# Antibody Fv design against a bacterial HigA-family addiction module antidote protein

Target, the HigA-family antidote protein: MGVSRRTVNEVCTGKRTVTVETALMLAKVFDNTPDFWLNLQRRNDIWNVFHIPEKKARIDKARPLRDAFAGV

Starting Fv, with its heavy (HC) and light (LC) chains each numbered sequentially: VH: QVQLVQSGGGVVQPRRSLRLSCAASGFTFSSYGMHWVRQAPGKGLEWVAVIYDNGINKYYADSVKGRFTVSRDNSKNTLYLQMNSLRAEDTSVYYCAREMKVTGSSGGFVLALDTWGQGTLVTVSS VL: QPVLTQPPSASGSPGQRVTISCSGSSSAFAAVAVNWYQQLPGTAPKLLIYSNNKRPSGVPDRFSGSKSGTSASLAISGLQSEDEAVYYCAAPGSNNPNEVVFGGGTKLTVL

Backbone model:
Amino acid sequence: MGVSRRTVNEVCTGKRTVTVETALMLAKVFDNTPDFWLNLQRRNDIWNVFHIPEKKARIDKARPLRDAFAGV
Amino acid sequence: QVQLVQSGGGVVQPRRSLRLSCAASGFTFSSYGMHWVRQAPGKGLEWVAVIYDNGINKYYADSVKGRFTVSRDNSKNTLYLQMNSLRAEDTSVYYCAREMKVTGSSGGFVLALDTWGQGTLVTVSS
Amino acid sequence: QPVLTQPPSASGSPGQRVTISCSGSSSAFAAVAVNWYQQLPGTAPKLLIYSNNKRPSGVPDRFSGSKSGTSASLAISGLQSEDEAVYYCAAPGSNNPNEVVFGGGTKLTVL
């Protein structure tokens, strides 16, 4: 099997980072898509970013491109 | 007690719009992902959409993508579903549901819906 | 995209044990946990089993779940007339784990 049960459990609980290489390998092993594994990682990353106050504050300062043109 | 109370259903004509509401109480609404699930008369359950606590992370079923918008107002503890360009096949009871917080698993990734609203009927009929 | 297949119906007599199966793609099924929902007539679904075999608070221990290989199973022991309901299995989507896929449902009749 090219992937341990511990690795899968750690990915599913957010304890292990899913790289693109790992996502491709897991998709082959489980016969699902790399997107499943990458979206699992994305889920964790987005949650972590919004729960770090200084990172959230930087995101909250971003403005839509439409607003940048409206000021002309 | 954890509770989801729904409103906003009714009978509408095709290509019209309707907004559903789901009011939460008994838990910290702003810390939970929230889902919409529908059920056509006499049929099974179909997942529709999810919105996470940040109000930005949203996903939709292909059948509603581009027509429905999920949103939330954490200050009012309320979840919404804006349904545009309604079709006859959108006729269903619509449920809101809370995503369970799960901290461990050895049997695969867990996504469970632990609390459900009472459902609201949307009928799309000419 | 994954299809969760359930028998459309099941039946049992009071006091008996009944099982309801749920099957999906063989390998992909190992990446996701199966949940079970009970829907009594005219009511909203209720979470019955999560994480393959765990019961939420308030669900009696006569309801149990298991998952092995390509299938999952809900077992109801000591069958009671109030168990007459539609039972759905569910799992995260195969492309996006934030999405939910439901089985077609199994209508349980208590004879």

All structures and binding effects here come from computation rather than measurement.

## Trial 1

The starting design, the first parent, receives LC alanine 30 to isoleucine and LC glycine 93 to tyrosine. LC Ala30 rests against target Phe30, and LC Gly93 grazes target Phe36.

Predicted affinity holds steady, so the parent stays. The larger side chains apparently find no new partners, while LC Asn95 loses hydrogen bonds to target Thr33 and Asn39.

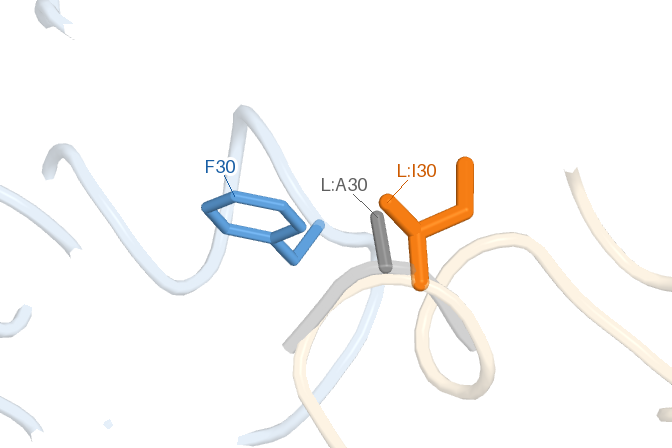
LC alanine 30 to isoleucine beside target Phe30, with the old side chain gray, the new one orange and target residues blue. Each close-up shows one of several predicted models, with close polar atoms joined by dashes; the text follows the consensus of the predictions, so the two can differ.

## Trial 2

The substitution is LC serine 27 to alanine, at a CDR-L1 position lying against target Phe30.

Predicted affinity is essentially unchanged, and the serine stays. Alanine makes the same contact, suggesting that the hydroxyl adds little.

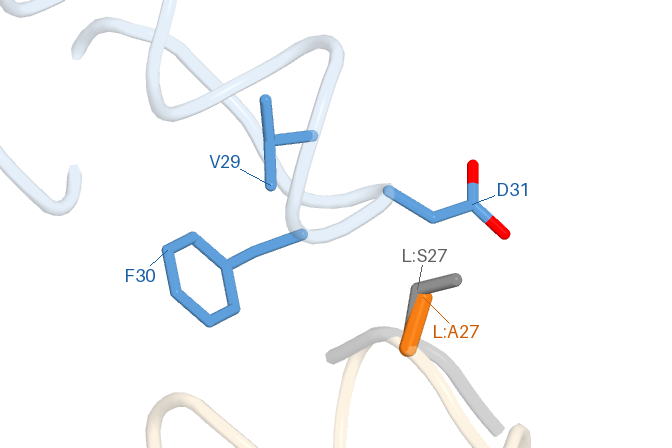
LC serine 27 to alanine near target Val29, Phe30 and Asp31.

## Trial 3

This trial changes LC asparagine 95 to histidine. The asparagine hydrogen-bonds to target Thr33 and, through its backbone, to target Phe36 and Asn39.

With predicted affinity level, the parent remains. Histidine keeps both backbone bonds and loses the one to Thr33, which therefore seems dispensable.

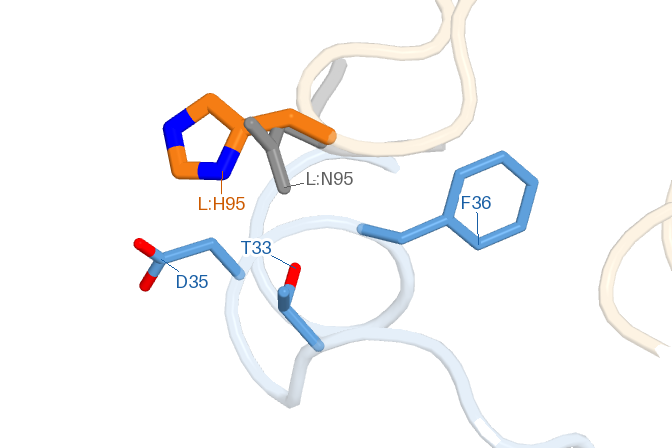
LC asparagine 95 to histidine with target Thr33, Asp35 and Phe36.

## Trial 4

HC asparagine 54 to glycine accompanies LC asparagine 95 to leucine and LC proline 97 to phenylalanine. HC Asn54 contacts target Phe50, LC Asn95 makes the bonds just described, and LC Pro97 nestles against target Phe36, Asn39 and Leu40.

Predicted affinity falls sharply, and the set is dropped. No reliable complex emerges. Replacing the compact, rigid proline may disrupt CDR-L3, but any of the substitutions could contribute.

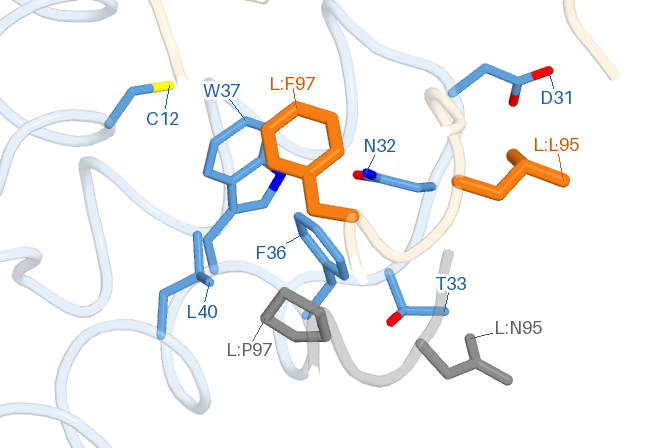
LC proline 97 to phenylalanine and LC asparagine 95 to leucine near target Thr33, Phe36, Trp37 and Leu40.

## Trial 5

The substitutions are LC alanine 31 to tyrosine, LC glycine 93 to lysine and LC serine 94 to methionine. LC Ala31 meets target Phe30, Phe36 and Trp37, LC Gly93 skims Phe36, and the LC Ser94 backbone bonds to target Thr33.

The variant is set aside because predicted affinity falls. Its placement is uncertain, though three larger side chains could plausibly crowd this aromatic patch.

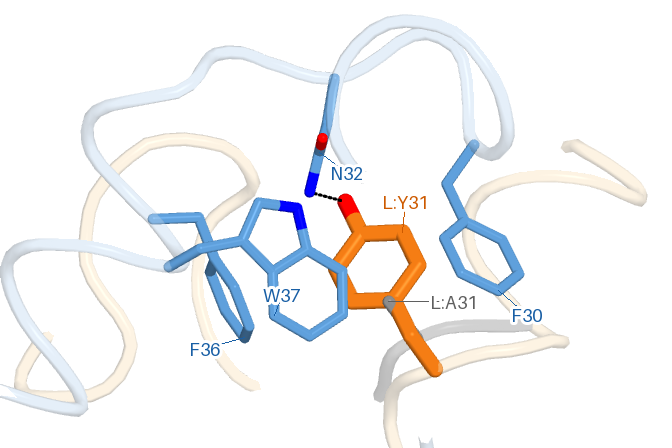
LC alanine 31 to tyrosine among target Phe30, Asn32, Phe36 and Trp37.

## Trial 6

LC proline 97 to lysine alone alters the residue seated against target Phe36, Asn39 and Leu40.

Predicted affinity falls steeply, so proline stays. No dependable pose is found, but this substitution suffices for the loss. A long, flexible, charged side chain probably replaces neither proline's snug nonpolar fit nor its restraint on the loop.

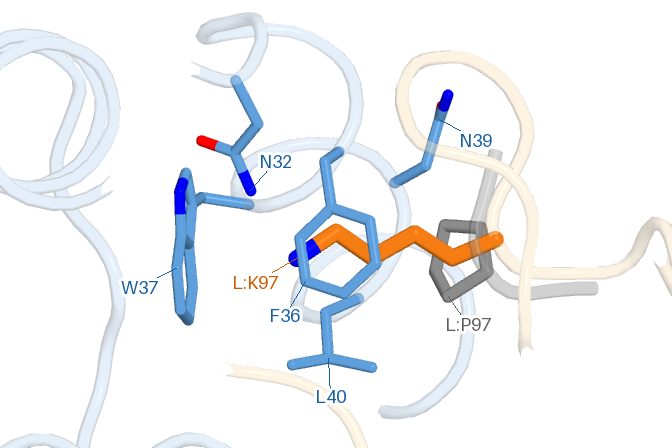
LC proline 97 to lysine, overlaid on the parent's pose, near target Phe36, Asn39 and Leu40.

## Trial 7

HC isoleucine 56 to glutamate is paired with HC glycine 108 to methionine. The isoleucine leans on target Phe50, and the glycine brushes target Cys12.

Predicted affinity falls, and neither is kept. A carboxylate may be a poor neighbor for the phenyl ring, but the pose is too uncertain to tell which substitution matters.

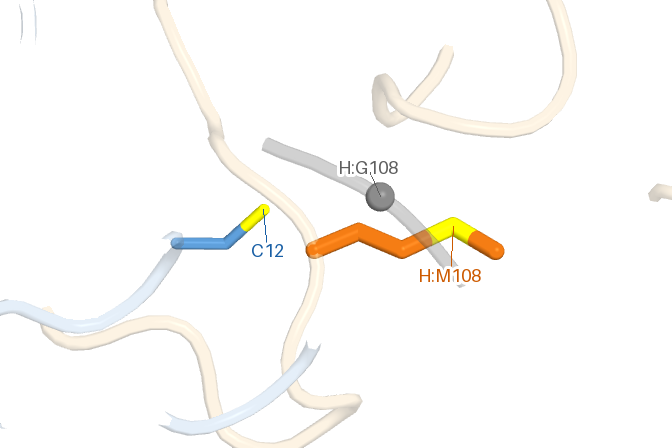
HC glycine 108 to methionine beside target Cys12.

## Trial 8

This trial combines HC threonine 103 to asparagine with LC proline 97 to tyrosine. The threonine has no consistent target contact, whereas the proline touches target Phe36, Asn39 and Leu40.

A large fall in predicted affinity leaves the parent in place. The complex cannot be modelled confidently. Losing LC Pro97 is the likelier cause, since phenylalanine and lysine there accompany similar falls.

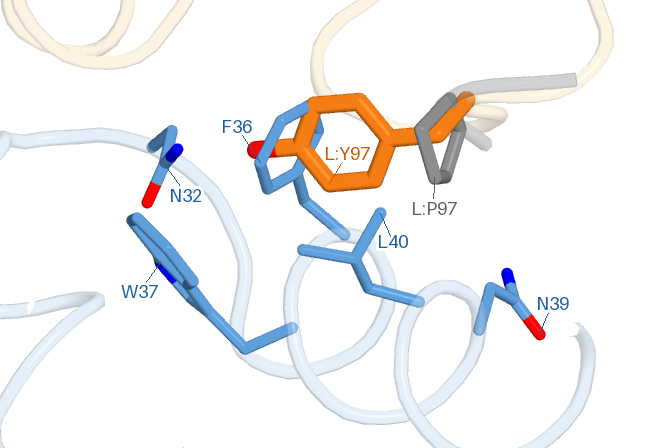
LC proline 97 to tyrosine, overlaid on the parent's pose, near target Phe36, Asn39 and Leu40.

## Trial 9

CDR-H3 receives HC glycine 104 to leucine and HC serine 106 to alanine. The original residues lightly touch target Thr13 and Asn9, respectively.

Predicted affinity falls, and both are discarded. No trustworthy pose results, and such faint original contacts do not explain the loss.

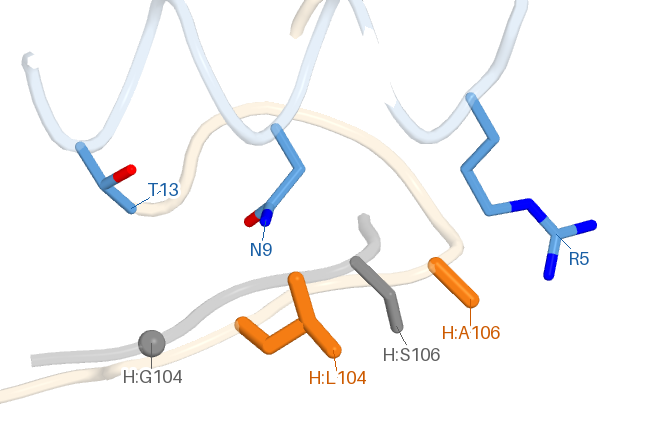
HC glycine 104 to leucine and HC serine 106 to alanine near target Arg5, Asn9 and Thr13.

## Trial 10

LC asparagine 95 to aspartate comes with LC asparagine 96 to threonine. LC Asn95 bonds to target Thr33, Phe36 and Asn39, and LC Asn96 grazes Asn39.

The parent stays, as predicted affinity falls. The binding geometry is unresolved. Added charge near target Asp35, or a branched residue preceding LC Pro97, might unsettle the loop.

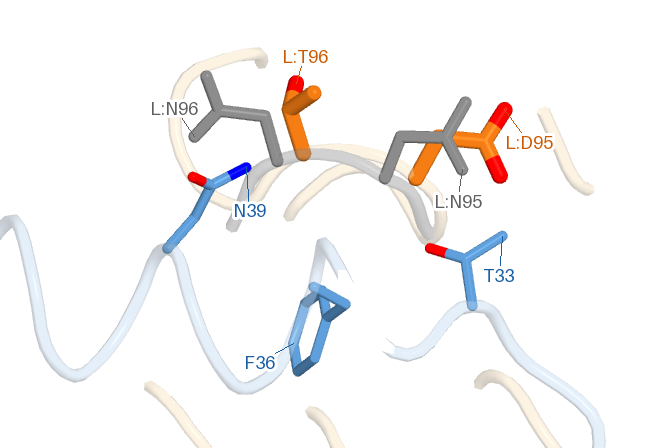
LC asparagine 95 to aspartate and LC asparagine 96 to threonine with target Thr33, Phe36 and Asn39.

## Trial 11

The substitution is HC glycine 33 to phenylalanine, at a CDR-H1 position with no persistent target contact.

Predicted affinity rises, making this variant the parent. The ring packs against target Arg43 and Trp47, probably filling vacant space with a surface suited to both guanidinium and indole groups.

HC Tyr52 trades its hydrogen bond to Arg43 for packing against that residue and target Ile46, and HC Tyr59 gains a bond to target Arg42. LC Asn95 loses its bonds to target Thr33 and Phe36.

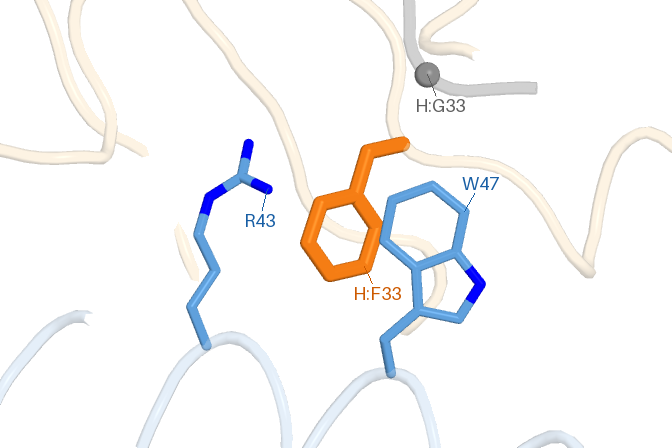
HC glycine 33 to phenylalanine with target Arg43 and Trp47.

## Trial 12

HC tyrosine 52 to arginine replaces the ring now lying against target Arg43 and Ile46.

Predicted affinity falls, so tyrosine is retained. The arginine keeps both contacts and bonds to the Arg43 backbone, but brings two positive charges together. HC Phe33 and HC Glu99 lose contact with target Trp47, and HC Tyr59 loses its bond to target Arg42. Repulsion and lost packing probably outweigh the new bond and a restored one between LC Asn95 and target Phe36.

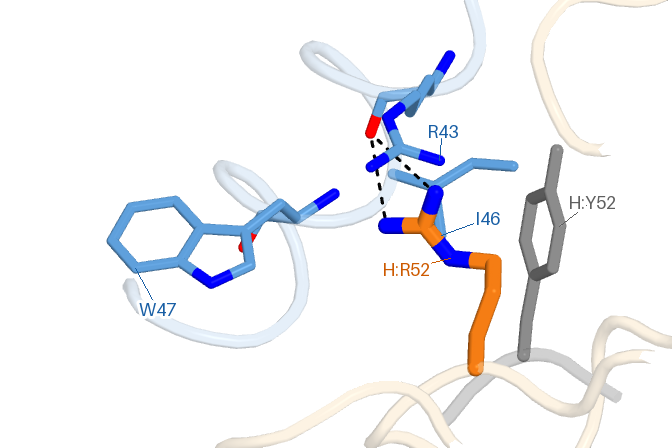
HC tyrosine 52 to arginine beside target Arg43, Ile46 and Trp47.

## Trial 13

The substitutions are HC tyrosine 59 to arginine, HC serine 106 to threonine and LC valine 32 to isoleucine. The original residues respectively bond to target Arg42, skim target Asn9 and pack against target Phe36.

Predicted affinity falls a long way, and none is adopted. No credible pose is obtained. Repulsion between HC Arg59 and target Arg42 is one possible cause.

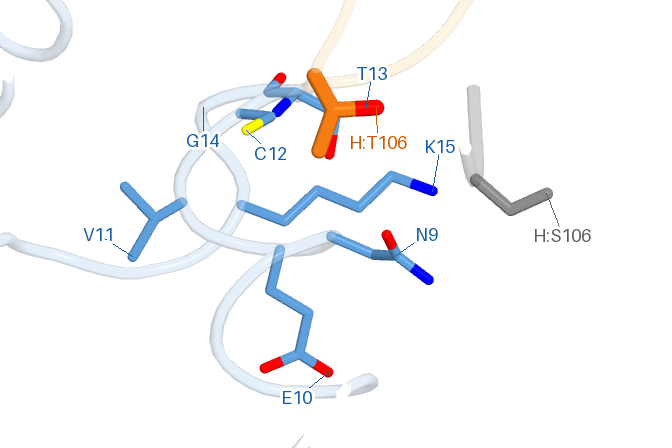
HC serine 106 to threonine, overlaid on the parent's pose, near target Asn9, Cys12 and Thr13.

## Trial 14

HC glycine 108 to arginine joins LC asparagine 98 to tryptophan. The glycine brushes target Asn9 and Cys12, while the asparagine hydrogen-bonds to target Arg43.

The pair is dropped after predicted affinity falls heavily. The pose is unreliable. Tryptophan may sacrifice the Arg43 bond and crowd its neighbors, though the added arginine could also contribute.

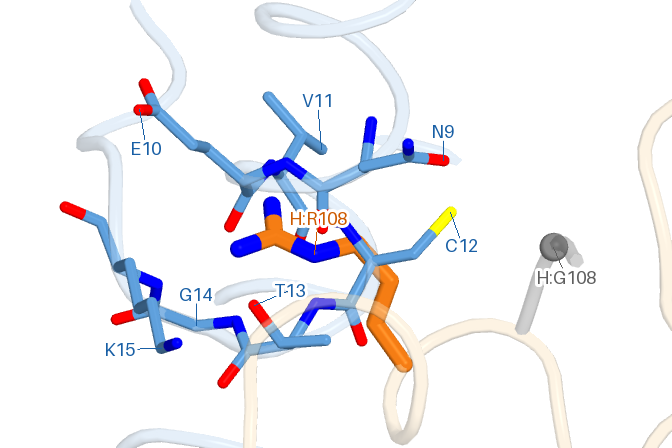
HC glycine 108 to arginine, overlaid on the parent's pose, near target Asn9, Cys12 and Thr13.

## Trial 15

This trial makes HC glycine 108 to tyrosine and LC alanine 28 to leucine. The glycine lightly touches target Asn9 and Cys12. The alanine contacts target Asn32 and shares a backbone hydrogen bond with target Phe30.

Predicted affinity rises, and both enter the parent. LC Leu28 reaches target Phe30, Phe36 and Trp37, whereas HC Tyr108 only skims target Arg5, Cys12 and Thr13. Leucine's hydrophobic packing is the more evident explanation, although neither substitution is tested alone.

Meanwhile, LC Ala30 leaves Phe30 and bonds to Arg5 through its backbone, LC Ser27 switches from bonding to packing against Phe30, and HC Tyr59 releases target Arg42.

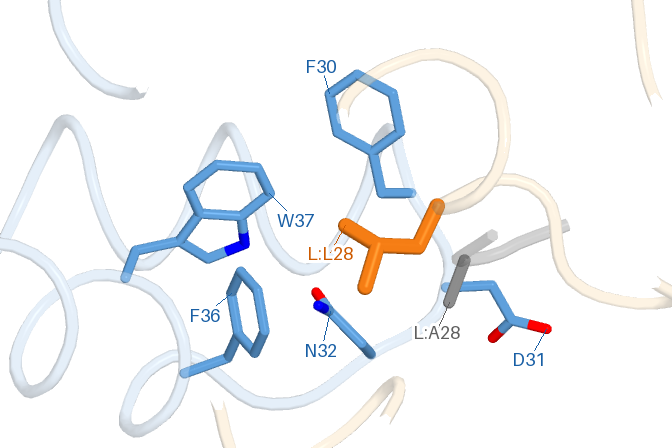
LC alanine 28 to leucine with target Phe30, Phe36 and Trp37.

## Trial 16

HC aspartate 53 to serine, HC isoleucine 56 to arginine and HC lysine 101 to arginine come together. The aspartate grazes target Ile46, Trp47 and Phe50, and the isoleucine now lacks a steady contact. The lysine lies against Trp47 and hydrogen-bonds to target His51.

Predicted affinity rises, and all three are kept. HC Ser53 packs against Phe50, HC Arg101 meets Trp47 and His51, and HC Arg56 remains unengaged. New hydrogen bonds link HC Ser30 to target Lys56 and HC Ser31 to Phe50 and His51. Removing a carboxylate beside nonpolar residues and presenting a flat guanidinium to the rings may both help, but their effects cannot be separated.

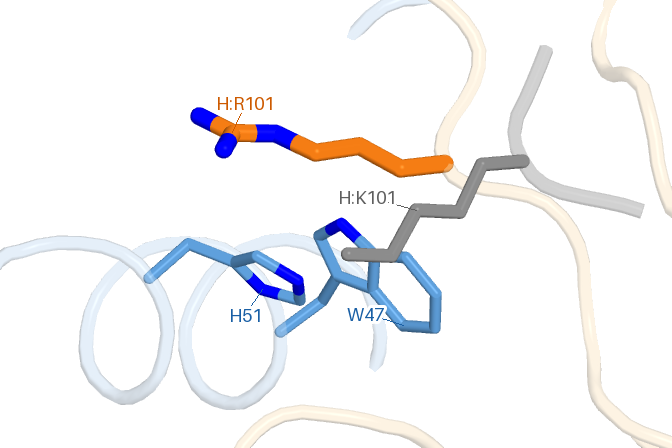
HC lysine 101 to arginine with target Trp47 and His51.

## The resulting design

The trial 16 variant is the best overall, with a confidently modelled interface and predicted affinity far above the start. It carries HC Phe33, Ser53, Arg56, Arg101 and Tyr108, plus LC Leu28.

Its sequence: VH: QVQLVQSGGGVVQPRRSLRLSCAASGFTFSSYFMHWVRQAPGKGLEWVAVIYSNGRNKYYADSVKGRFTVSRDNSKNTLYLQMNSLRAEDTSVYYCAREMRVTGSSGYFVLALDTWGQGTLVTVSS VL: QPVLTQPPSASGSPGQRVTISCSGSSSLFAAVAVNWYQQLPGTAPKLLIYSNNKRPSGVPDRFSGSKSGTSASLAISGLQSEDEAVYYCAAPGSNNPNEVVFGGGTKLTVL

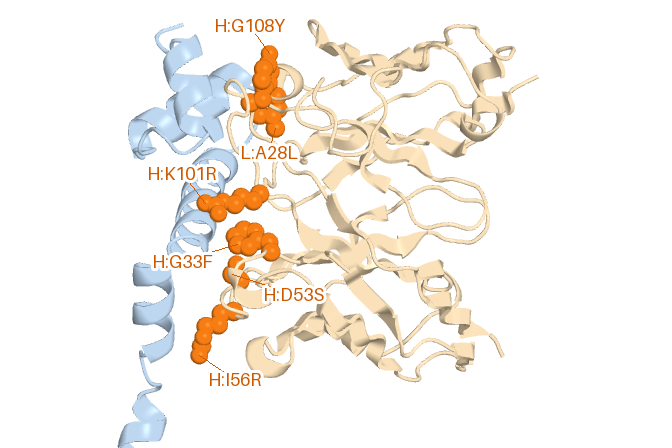
The whole final complex, with the target pale blue, the binder pale orange and side chains that differ from the start as orange spheres.

## What this target wants from a binder

The predictions favor surrounding target Arg43 with aromatic rings (HC Phe33, Tyr52 and Phe109), a salt-bridging carboxylate (HC Glu99) and a hydrogen-bonding amide (LC Asn98). HC Phe33, which also covers target Ile46 and Trp47, is the only gain isolated to one substitution.

Target Phe30, Phe36 and Trp37 appear to suit an aliphatic side chain at LC 28, with compact proline at LC 97 against target Phe36 and Leu40. Toward target Trp47, Phe50 and His51, the favored combination includes a small neutral residue at HC 53 and arginine at HC 101.

The predictions most clearly disfavor replacing LC Pro97 or placing positive charge at HC 52, beside target Arg43. Adding bulk that reaches no new partner, as at LC 30 and 93, brings no predicted benefit.